The target is a DUF433 domain-containing protein from Cyanobacteriota.

Target sequence: MNKRTQLLEVIAALPEELVDQALNYVQMLQHPIQITPGVCGGQARIRNTRIPLWTLVSYRQQGAPDEELLANYPGLTAEDLSAAWHYYEQNPEQIDQEIAQDDLV

Starting minibinder sequence: DDEREERLYRRARRRFPDVAGRFSEAKLRELLRRFFERFFPPGDDEDPDEEAEDAEFLGDFAAFLRRKARLQ

Predicted structure:
Amino acid sequence: MNKRTQLLEVIAALPEELVDQALNYVQMLQHPIQITPGVCGGQARIRNTRIPLWTLVSYRQQGAPDEELLANYPGLTAEDLSAAWHYYEQNPEQIDQEIAQDDLV
Amino acid sequence: DDEREERLYRRARRRFPDVAGRFSEAKLRELLRRFFERFFPPGDDEDPDEEAEDAEFLGDFAAFLRRKARLQ
């Protein structure tokens, strides 16, 4: 039995009082950009990884192509990068400030 | 932690030799220790997939080193 089928069976058997929590968790995993207190200093990150968006933006600003980023982070997908670039376009001041703060360390 | 830091140091030198080679060994170890403490803060429950975390660490550390080398 593959993992997808196992997951579906586990979800089908969930007690009703747990369904909302499980749905929220799955939706959070499917959203490519997450903000979680205590993880990456509360900075935006890729899914449930410890890869901050500002790090990816910083790589790109230094001339790294998407292919290099995917090679540097084996769990990263092209869809993750597309979401990161869109997020940066919507939140440029946030990300620019985070990059600048890292340069001072 | 010391053994994990040492393994990550060796992997960083193998994985990113051009950027890592721009720093002395002493400086690179200092930067890695500071970055390790930021990446893995004390008191956090570790993810059971330590290899995935280490791979993410190495990618983030290389980005940090590229910025440090550019600013020098």
């Amino acid at each position: 039995m593959n993992k997808r089928t196992q997951l579906l069976e586990v979800i089908a058997a969930l007690p009703e009082e747990l369904v909302d929590q499980a749905l929220n968790y799955v939706q959070m995993l499917q959203h490519p950009i997450q903000i979680t207190p205590g993880v990456c200093g509360g900075q935006a990150r890729i899914r449930n990884t410890r890869i901050p968006l500002w790090t990816l933006v910083s790589y790109r600003q230094q001339g790294a192509p998407d292919e290099e980023l995917l090679a540097n982070y084996p769990g990263l997908t092209a869809e993750d990068l597309s979401a990161a670039w869109h997020y940066y376009e919507q939140n440029p001041e946030q990300i620019d400030q985070e990059i600048a703060q890292d340069d001072l360390v | 932690d010391d053994e994990r830091e040492e393994r990550l140091y060796r992997r960083a030198r193998r994985r990113f030799p051009d950027v890592a080679g721009r720093f002395s060994e002493a400086k690179l170890r200092e930067l890695l220790r500071r970055f390790f403490e930021r990446f893995f803060p004390p008191g956090d429950d570790e993810d059971p997939d330590e290899e995935a975390e280490d791979a993410e660490f190495l990618g983030d550390f290389a980005a940090f080193l590229r910025r440090k080398a550019r600013l020098q």

Nothing here is measured in a laboratory: structures and effects on binding are all computed predictions.

## Trial 1: Binder positions 68 and 71

Would the model prefer a binder with isoleucine in place of Lys68 and glutamate in place of Leu71 over the starting design, our first reference? No, the reference is predicted to bind better.

In the binder's fourth helix, Lys68 hydrogen-bonds to the backbone of target Val105, and Leu71 rests against target Asp103. The variant has no reliable pose. Isoleucine cannot donate that bond and glutamate may repel the aspartate, so either mutation could be responsible.

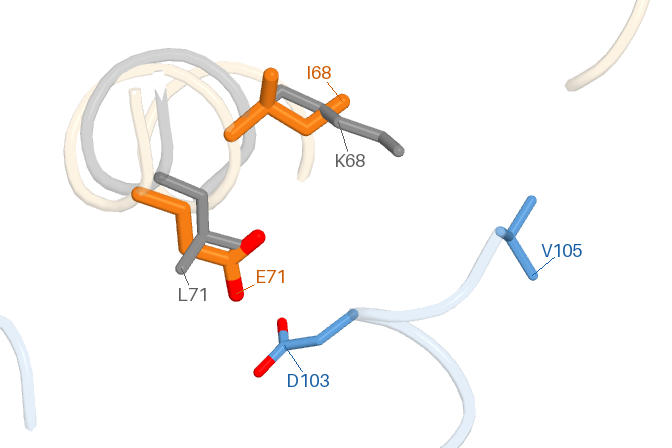
Isoleucine 68 and glutamate 71 are overlaid on the reference pose near target Asp103 and Val105, with old side chains gray, new ones orange and target residues blue. Each close-up shows one of several predicted models, with close polar atoms joined by dashes; only those that persist from model to model count as bonds in the text.

## Trial 2: Binder position 60

Is the variant with tyrosine in place of Asp60 expected to bind less well than the reference? Yes, less well, according to the prediction.

Asp60, also in the fourth helix, lies against target Tyr73 and hydrogen-bonds with it. The model cannot place the variant with confidence, but a bulky ring plausibly fits poorly where a short, polar side chain sits.

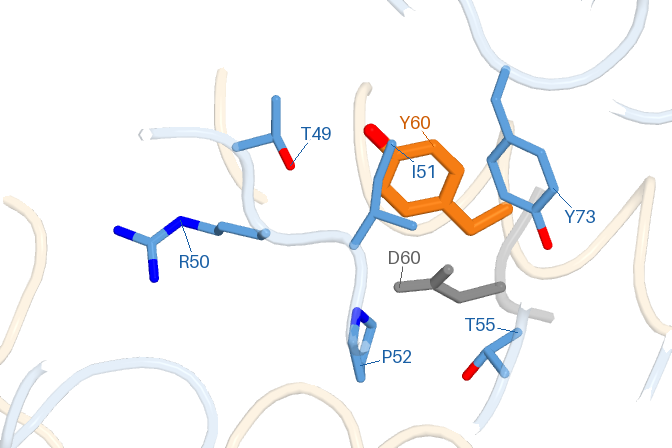
Tyrosine replaces Asp60 near target Arg50, Pro52, Thr55 and Tyr73.

## Trial 3: Binder positions 39 and 60

At your best estimate, does aspartate in place of Phe39, with tyrosine in place of Asp60, strengthen, weaken or preserve predicted binding? It weakens it, by the model's estimate.

Phe39, in the binder's third helix, leans on target Arg50 and bonds to it through its backbone. Aspartate might seem a natural partner for arginine, yet no dependable pose emerges. Since the tyrosine is unfavorable alone, the aspartate's own effect remains unknown.

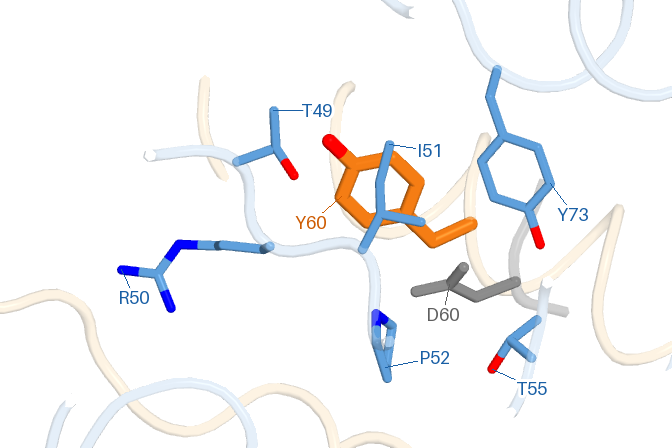
The tyrosine replacing Asp60 in this double mutant appears with target Arg50, Ile51, Thr55 and Tyr73.

## Trial 4: Binder positions 39 and 45

How would isoleucine in place of Phe39 and proline in place of Asp45 change engagement with the target? They greatly strengthen predicted engagement, and both pass into the new reference.

Ile39 keeps the contacts with target Arg50 and also fits against target Pro52. In the binder's loop, Pro45 meets target Val39, whereas Asp45 has no lasting partner. Binder Phe35 and Arg38 now settle against target Trp54, and Arg38 bonds to the backbone of target Glu98, although binder Arg67 loses its hydrogen bond to target Ser58.

The smaller isoleucine may let the third helix sit closer, and proline may stiffen the loop while adding nonpolar contact. Because they arrive together, neither can take the credit alone.

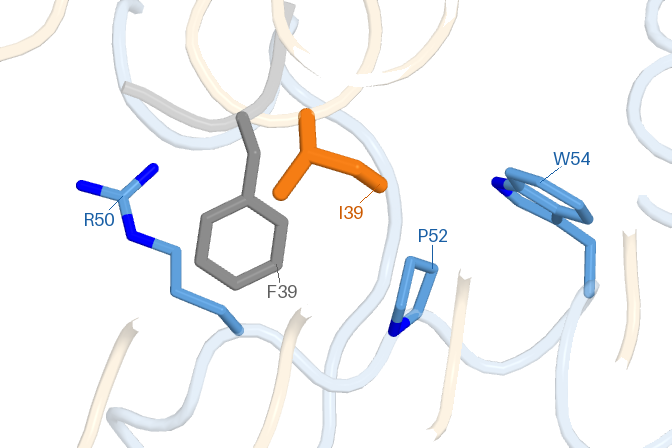
Isoleucine replaces Phe39 beside target Arg50, Pro52 and Trp54.

## Trial 5: Binder position 67

Would glutamate in place of Arg67 make modelled binding weaker or stronger? Much weaker, the model predicts.

In the reference, Arg67 lies along target Ile99, forms a salt bridge with target Asp103 and bonds through its backbone to target Gln62. The variant's placement is uncertain, but reversing the charge probably turns attraction to the target's acidic end into repulsion.

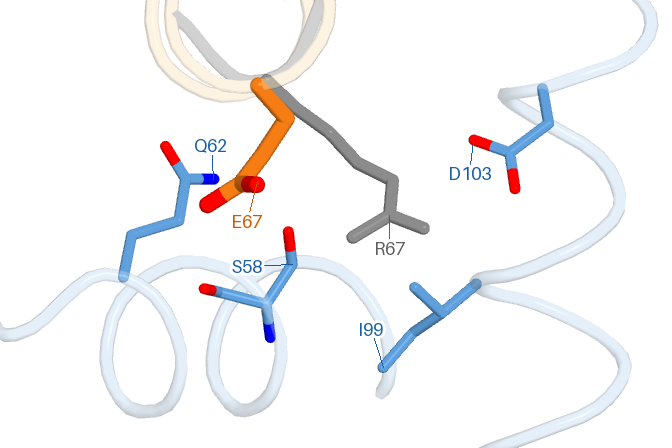
Glutamate in place of Arg67 is overlaid on the reference pose near target Gln62, Ile99 and Asp103.

## Trial 6: Binder positions 60 and 70

Would a variant with glutamate in place of Asp60 and proline in place of Arg70 be preferred over the reference? No, the reference is predicted to bind far better.

Asp60 nestles against target Thr55 and Tyr73, hydrogen-bonding to the latter, while Arg70 only grazes target Gln62. No trustworthy pose shows the new contacts. Glutamate keeps the charge but may be too long, and proline may distort the end of the fourth helix; the trial cannot separate these possibilities.

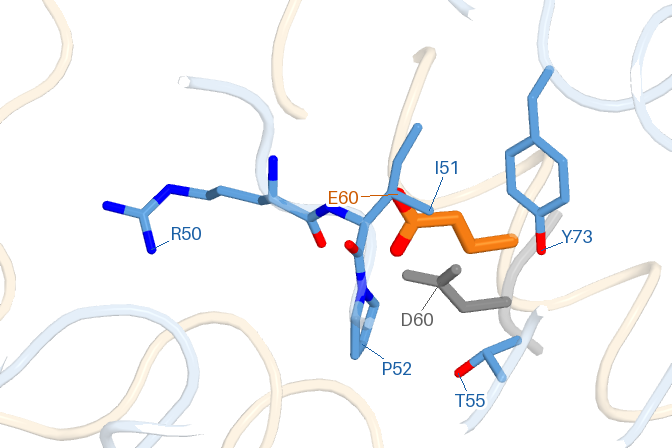
Glutamate replaces Asp60 near target Pro52, Thr55 and Tyr73.

## Trial 7: Binder position 44

Does the variant with serine in place of Asp44 bind less well in the model? Yes, it is predicted to bind far less well.

From the binder's loop, Asp44 forms a salt bridge with target Arg50 and a hydrogen bond to the backbone of target Cys40. Serine merely brushes target Gly38 and Arg50, and binder Glu56 also stops packing against that arginine. Being polar is apparently not enough here: the position seems to need aspartate's charge and reach.

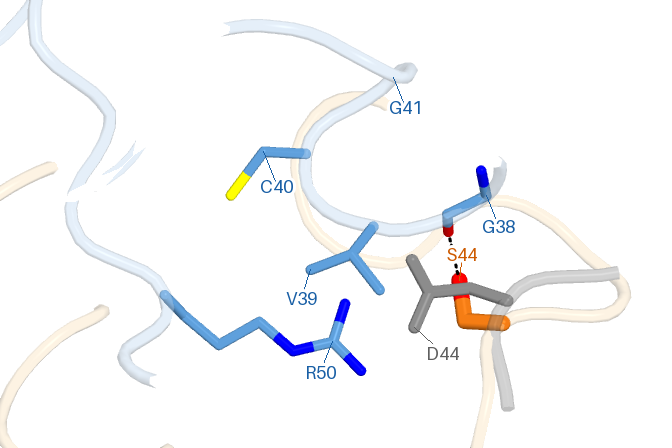
Serine replaces Asp44 beside target Gly38, Cys40 and Arg50.

## Trial 8: Binder positions 38 and 59

Would you estimate that valine in place of Arg38 and leucine in place of Gly59 strengthen, weaken or preserve predicted binding? They weaken it sharply, by the computed estimate.

Arg38 lies against target Trp54, hydrogen-bonds to target Glu98 and Gln101, and pairs with the charge of target Asp102. The backbone of binder Gly59 bonds to target Tyr59 and Tyr73. With no reliable pose, we can only infer that valine forfeits arginine's polar contacts, that leucine crowds the tyrosines, or both.

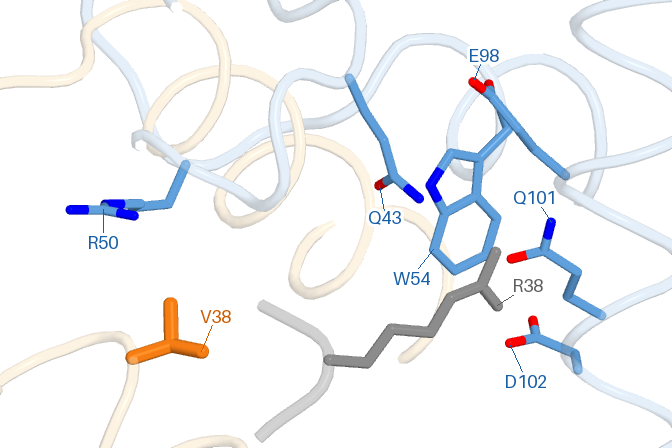
Valine in place of Arg38 is overlaid on the reference pose near target Trp54, Glu98, Gln101 and Asp102.

## Trial 9: Binder positions 41 and 66

How would glutamine in place of Pro41 and phenylalanine in place of Arg66 change engagement? They greatly weaken predicted engagement.

Pro41 sits against target Cys40, while Arg66 only skims target Tyr59 and Gln62. The variant cannot be positioned reliably. Losing proline may loosen the binder's loop, and phenylalanine removes a positive charge facing an acidic target, so either could contribute.

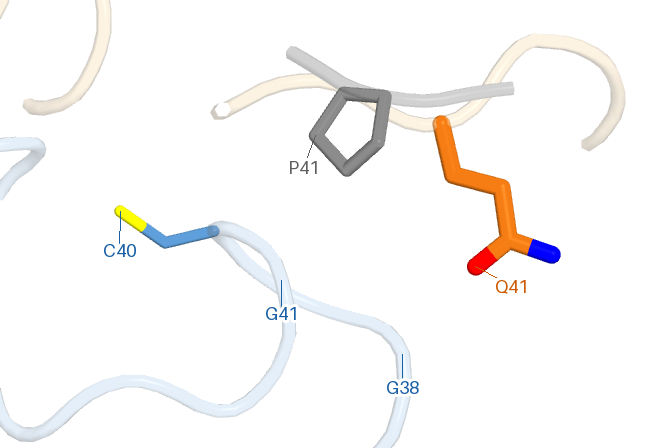
Glutamine in place of Pro41 is overlaid on the reference pose near target Gly38, Cys40 and Gly41.

## Trial 10: Binder position 30

Would alanine in place of Glu30 make computed binding weaker or stronger? Stronger, by the prediction, and this variant becomes the reference.

Neither side chain holds a contact with the target from this spot in the third helix. Nearby, however, binder Lys27 gains a hydrogen bond to the backbone of target Val105, and binder Arg34 gains packing and a salt bridge with target Asp102. Some fourth-helix contacts lapse, including the packing of binder Asp60 against target Tyr73.

The effect appears indirect. Removing a negative charge may free the neighboring basic residues to reach the target, or ease repulsion from its acidic end.

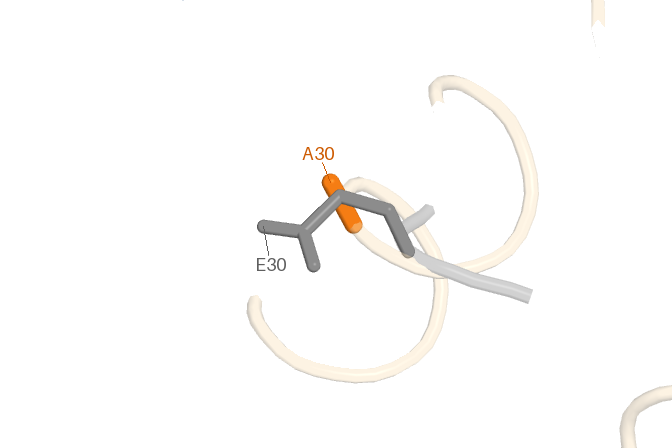
Alanine replaces Glu30, with no target residue close enough to be drawn.

## Trial 11: Binder positions 47 and 62

Would valine in place of Asp47 and leucine in place of Ala62 be preferred over the reference? No, predicted binding is about the same, and neither mutation is carried forward.

Loop position 47 has no stable target contact before or after. Ala62 brushes target Tyr59, and leucine adds only a glancing touch on target Asn72, so both positions look peripheral. The bond from binder Lys27 to target Val105 is among the contacts lost, suggesting that it is dispensable.

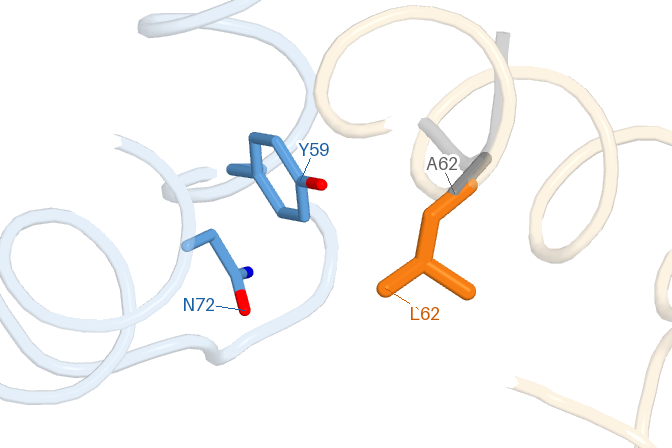
Leucine replaces Ala62 near target Tyr59 and Asn72.

## Trial 12: Binder positions 66 and 71

Is a variant with lysine in place of Arg66 and asparagine in place of Leu71 expected to bind less well? Yes, far less well in the model.

In the current reference, Arg66 forms a salt bridge with target Glu68, which lysine hardly reaches. Asn71 trades leucine's packing against target Asp103 for a hydrogen bond. Other contacts appear, but binder Arg34 lets go of target Asp102. The lost salt bridges may outweigh the gains, though neither mutation is tested alone.

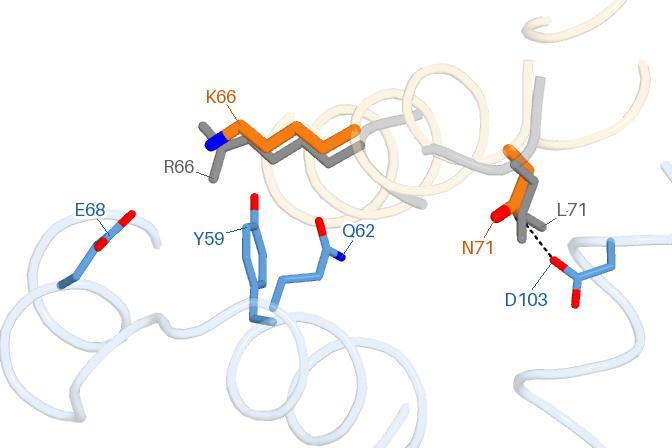
Lysine replaces Arg66 and asparagine replaces Leu71 near target Tyr59, Gln62, Glu68 and Asp103.

## Trial 13: Binder positions 35 and 67

What is your best estimate for tyrosine in place of Phe35 with alanine in place of Arg67: is modelled binding strengthened, weakened or preserved? It is greatly weakened, by the model's estimate.

Tyr35 rests on target Trp54, as phenylalanine does. Ala67 touches target Tyr59 but gives up arginine's contacts with target Gln62, Ile99 and Asp103, and binder Arg38 loses its hold on target Gln101 and Asp102. Together with trial 5, this suggests that Arg67 matters, although the tyrosine's hydroxyl may share the blame.

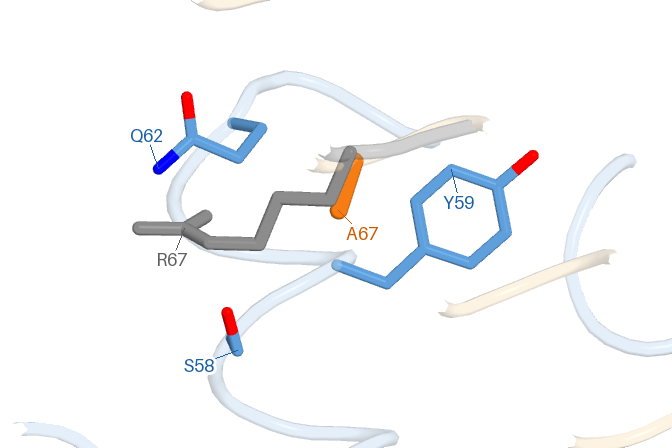
Alanine replaces Arg67 near target Ser58, Tyr59 and Gln62, with the reference binder overlaid on the new pose.

## Trial 14: Binder position 68

How would alanine in place of Lys68 change the binder's engagement? It weakens predicted engagement by a wide margin.

Lys68 hydrogen-bonds to the backbone of target Asp102, Asp103 and Val105. Alanine keeps no lasting contact, and binder Arg34 also stops packing against target Asp102. The long, amine-tipped lysine probably secures the target's C-terminal tail, which agrees with trial 1, where it is also removed.

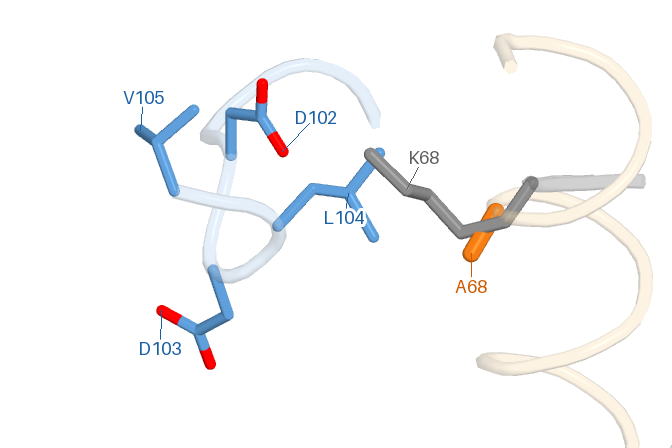
Alanine replaces Lys68 beside target Asp102, Asp103, Leu104 and Val105.

## Trial 15: Binder position 38

Would lysine in place of Arg38 give weaker or stronger predicted binding? Weaker, most likely, according to the model.

Arginine links target Gln43, Trp54, Glu98, Gln101 and Asp102. Lysine still bonds to target Gln43 but otherwise shifts to target Cys40, Gly41 and Leu104, and binder Arg34 loses its salt bridge too. Positive charge alone seems insufficient; arginine's flat, branched tip is probably better at lying against a ring while donating hydrogen bonds.

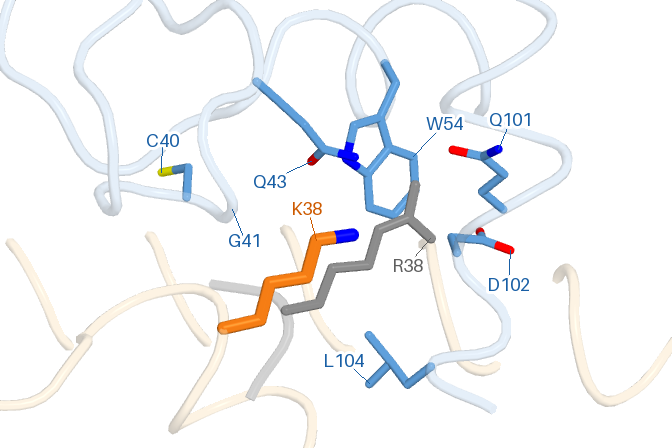
Lysine replaces Arg38 among target Cys40, Gln43, Trp54, Asp102 and Leu104.

## Trial 16: Binder position 38 again

Would tyrosine in place of Arg38 be preferred for engaging the target? No, the reference is predicted to bind much better.

Tyrosine hydrogen-bonds to target Gln43 and leans on target Val105, but does not reproduce the contacts with target Trp54, Glu98, Gln101 or Asp102. Binder Arg34 again parts from target Asp102. Read alongside the lysine result, this suggests that both arginine's shape and its charge count.

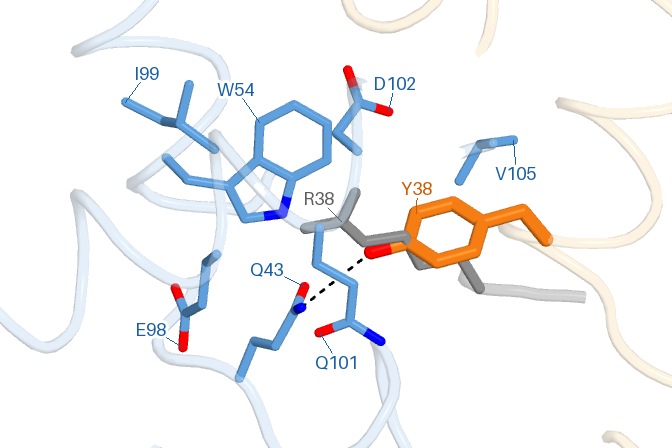
Tyrosine replaces Arg38 among target Gln43, Trp54, Asp102 and Val105.

## Trial 17: Binder positions 41 and 62

Does a variant with tryptophan in place of Pro41 and methionine in place of Ala62 bind less well in the model? Yes, predicted binding is far poorer.

Pro41 fits against target Cys40 and Gly41, while Ala62 scarcely meets target Tyr59. The variant yields no dependable pose. Position 62 accepts leucine in trial 11, so the likelier cause is a large ring replacing the compact loop proline, though that mutation is not isolated.

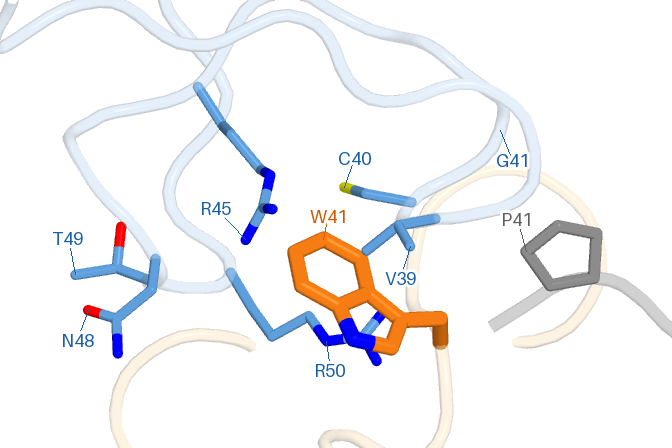
Tryptophan in place of Pro41 is overlaid on the reference pose near target Val39, Cys40, Gly41 and Arg50.

## What the predictions favor

The best design overall carries isoleucine in place of Phe39 and proline in place of Asp45 from trial 4, plus alanine in place of Glu30 from trial 10. It is predicted to bind far better than the starting design, and its interface is modelled with confidence.

Final sequence: DDEREERLYRRARRRFPDVAGRFSEAKLRALLRRFFERIFPPGDPEDPDEEAEDAEFLGDFAAFLRRKARLQ

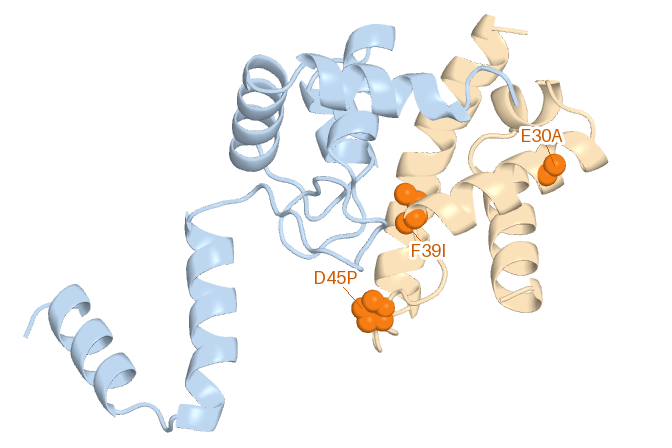
The final complex shows the target in pale blue and the binder in pale orange, with side chains that differ from the start as orange spheres.

Facing the target's acidic C-terminal end, the predictions favor long, basic binder side chains. Single mutations support arginine at 38, arginine at 67 and lysine at 68. They also favor alanine over glutamate at 30, perhaps because binder Arg34 can then join in.

Around target Arg50, the preferred charge reverses. Binder Asp44 has the clearest support, with Glu53 and Glu56 contacting the same arginine. Nonpolar packing completes this region: binder Ile39, Pro41 and Pro45 fit against the target's loops, and binder Phe35 meets target Trp54.

Along the fourth helix, the favored binder keeps small residues, Gly59 and Asp60, against the target's tyrosines, with Arg66 paired to target Glu68 and Leu71 against target Asp103. Of these, only Asp60 is tested alone.

The predictions argue against removing or reversing the key charges, assuming that lysine can stand in for arginine, and adding bulk at binder position 60 or, less certainly, 41 and 59. Adding hydrophobic side chains together at peripheral positions 47 and 62 brings no predicted gain.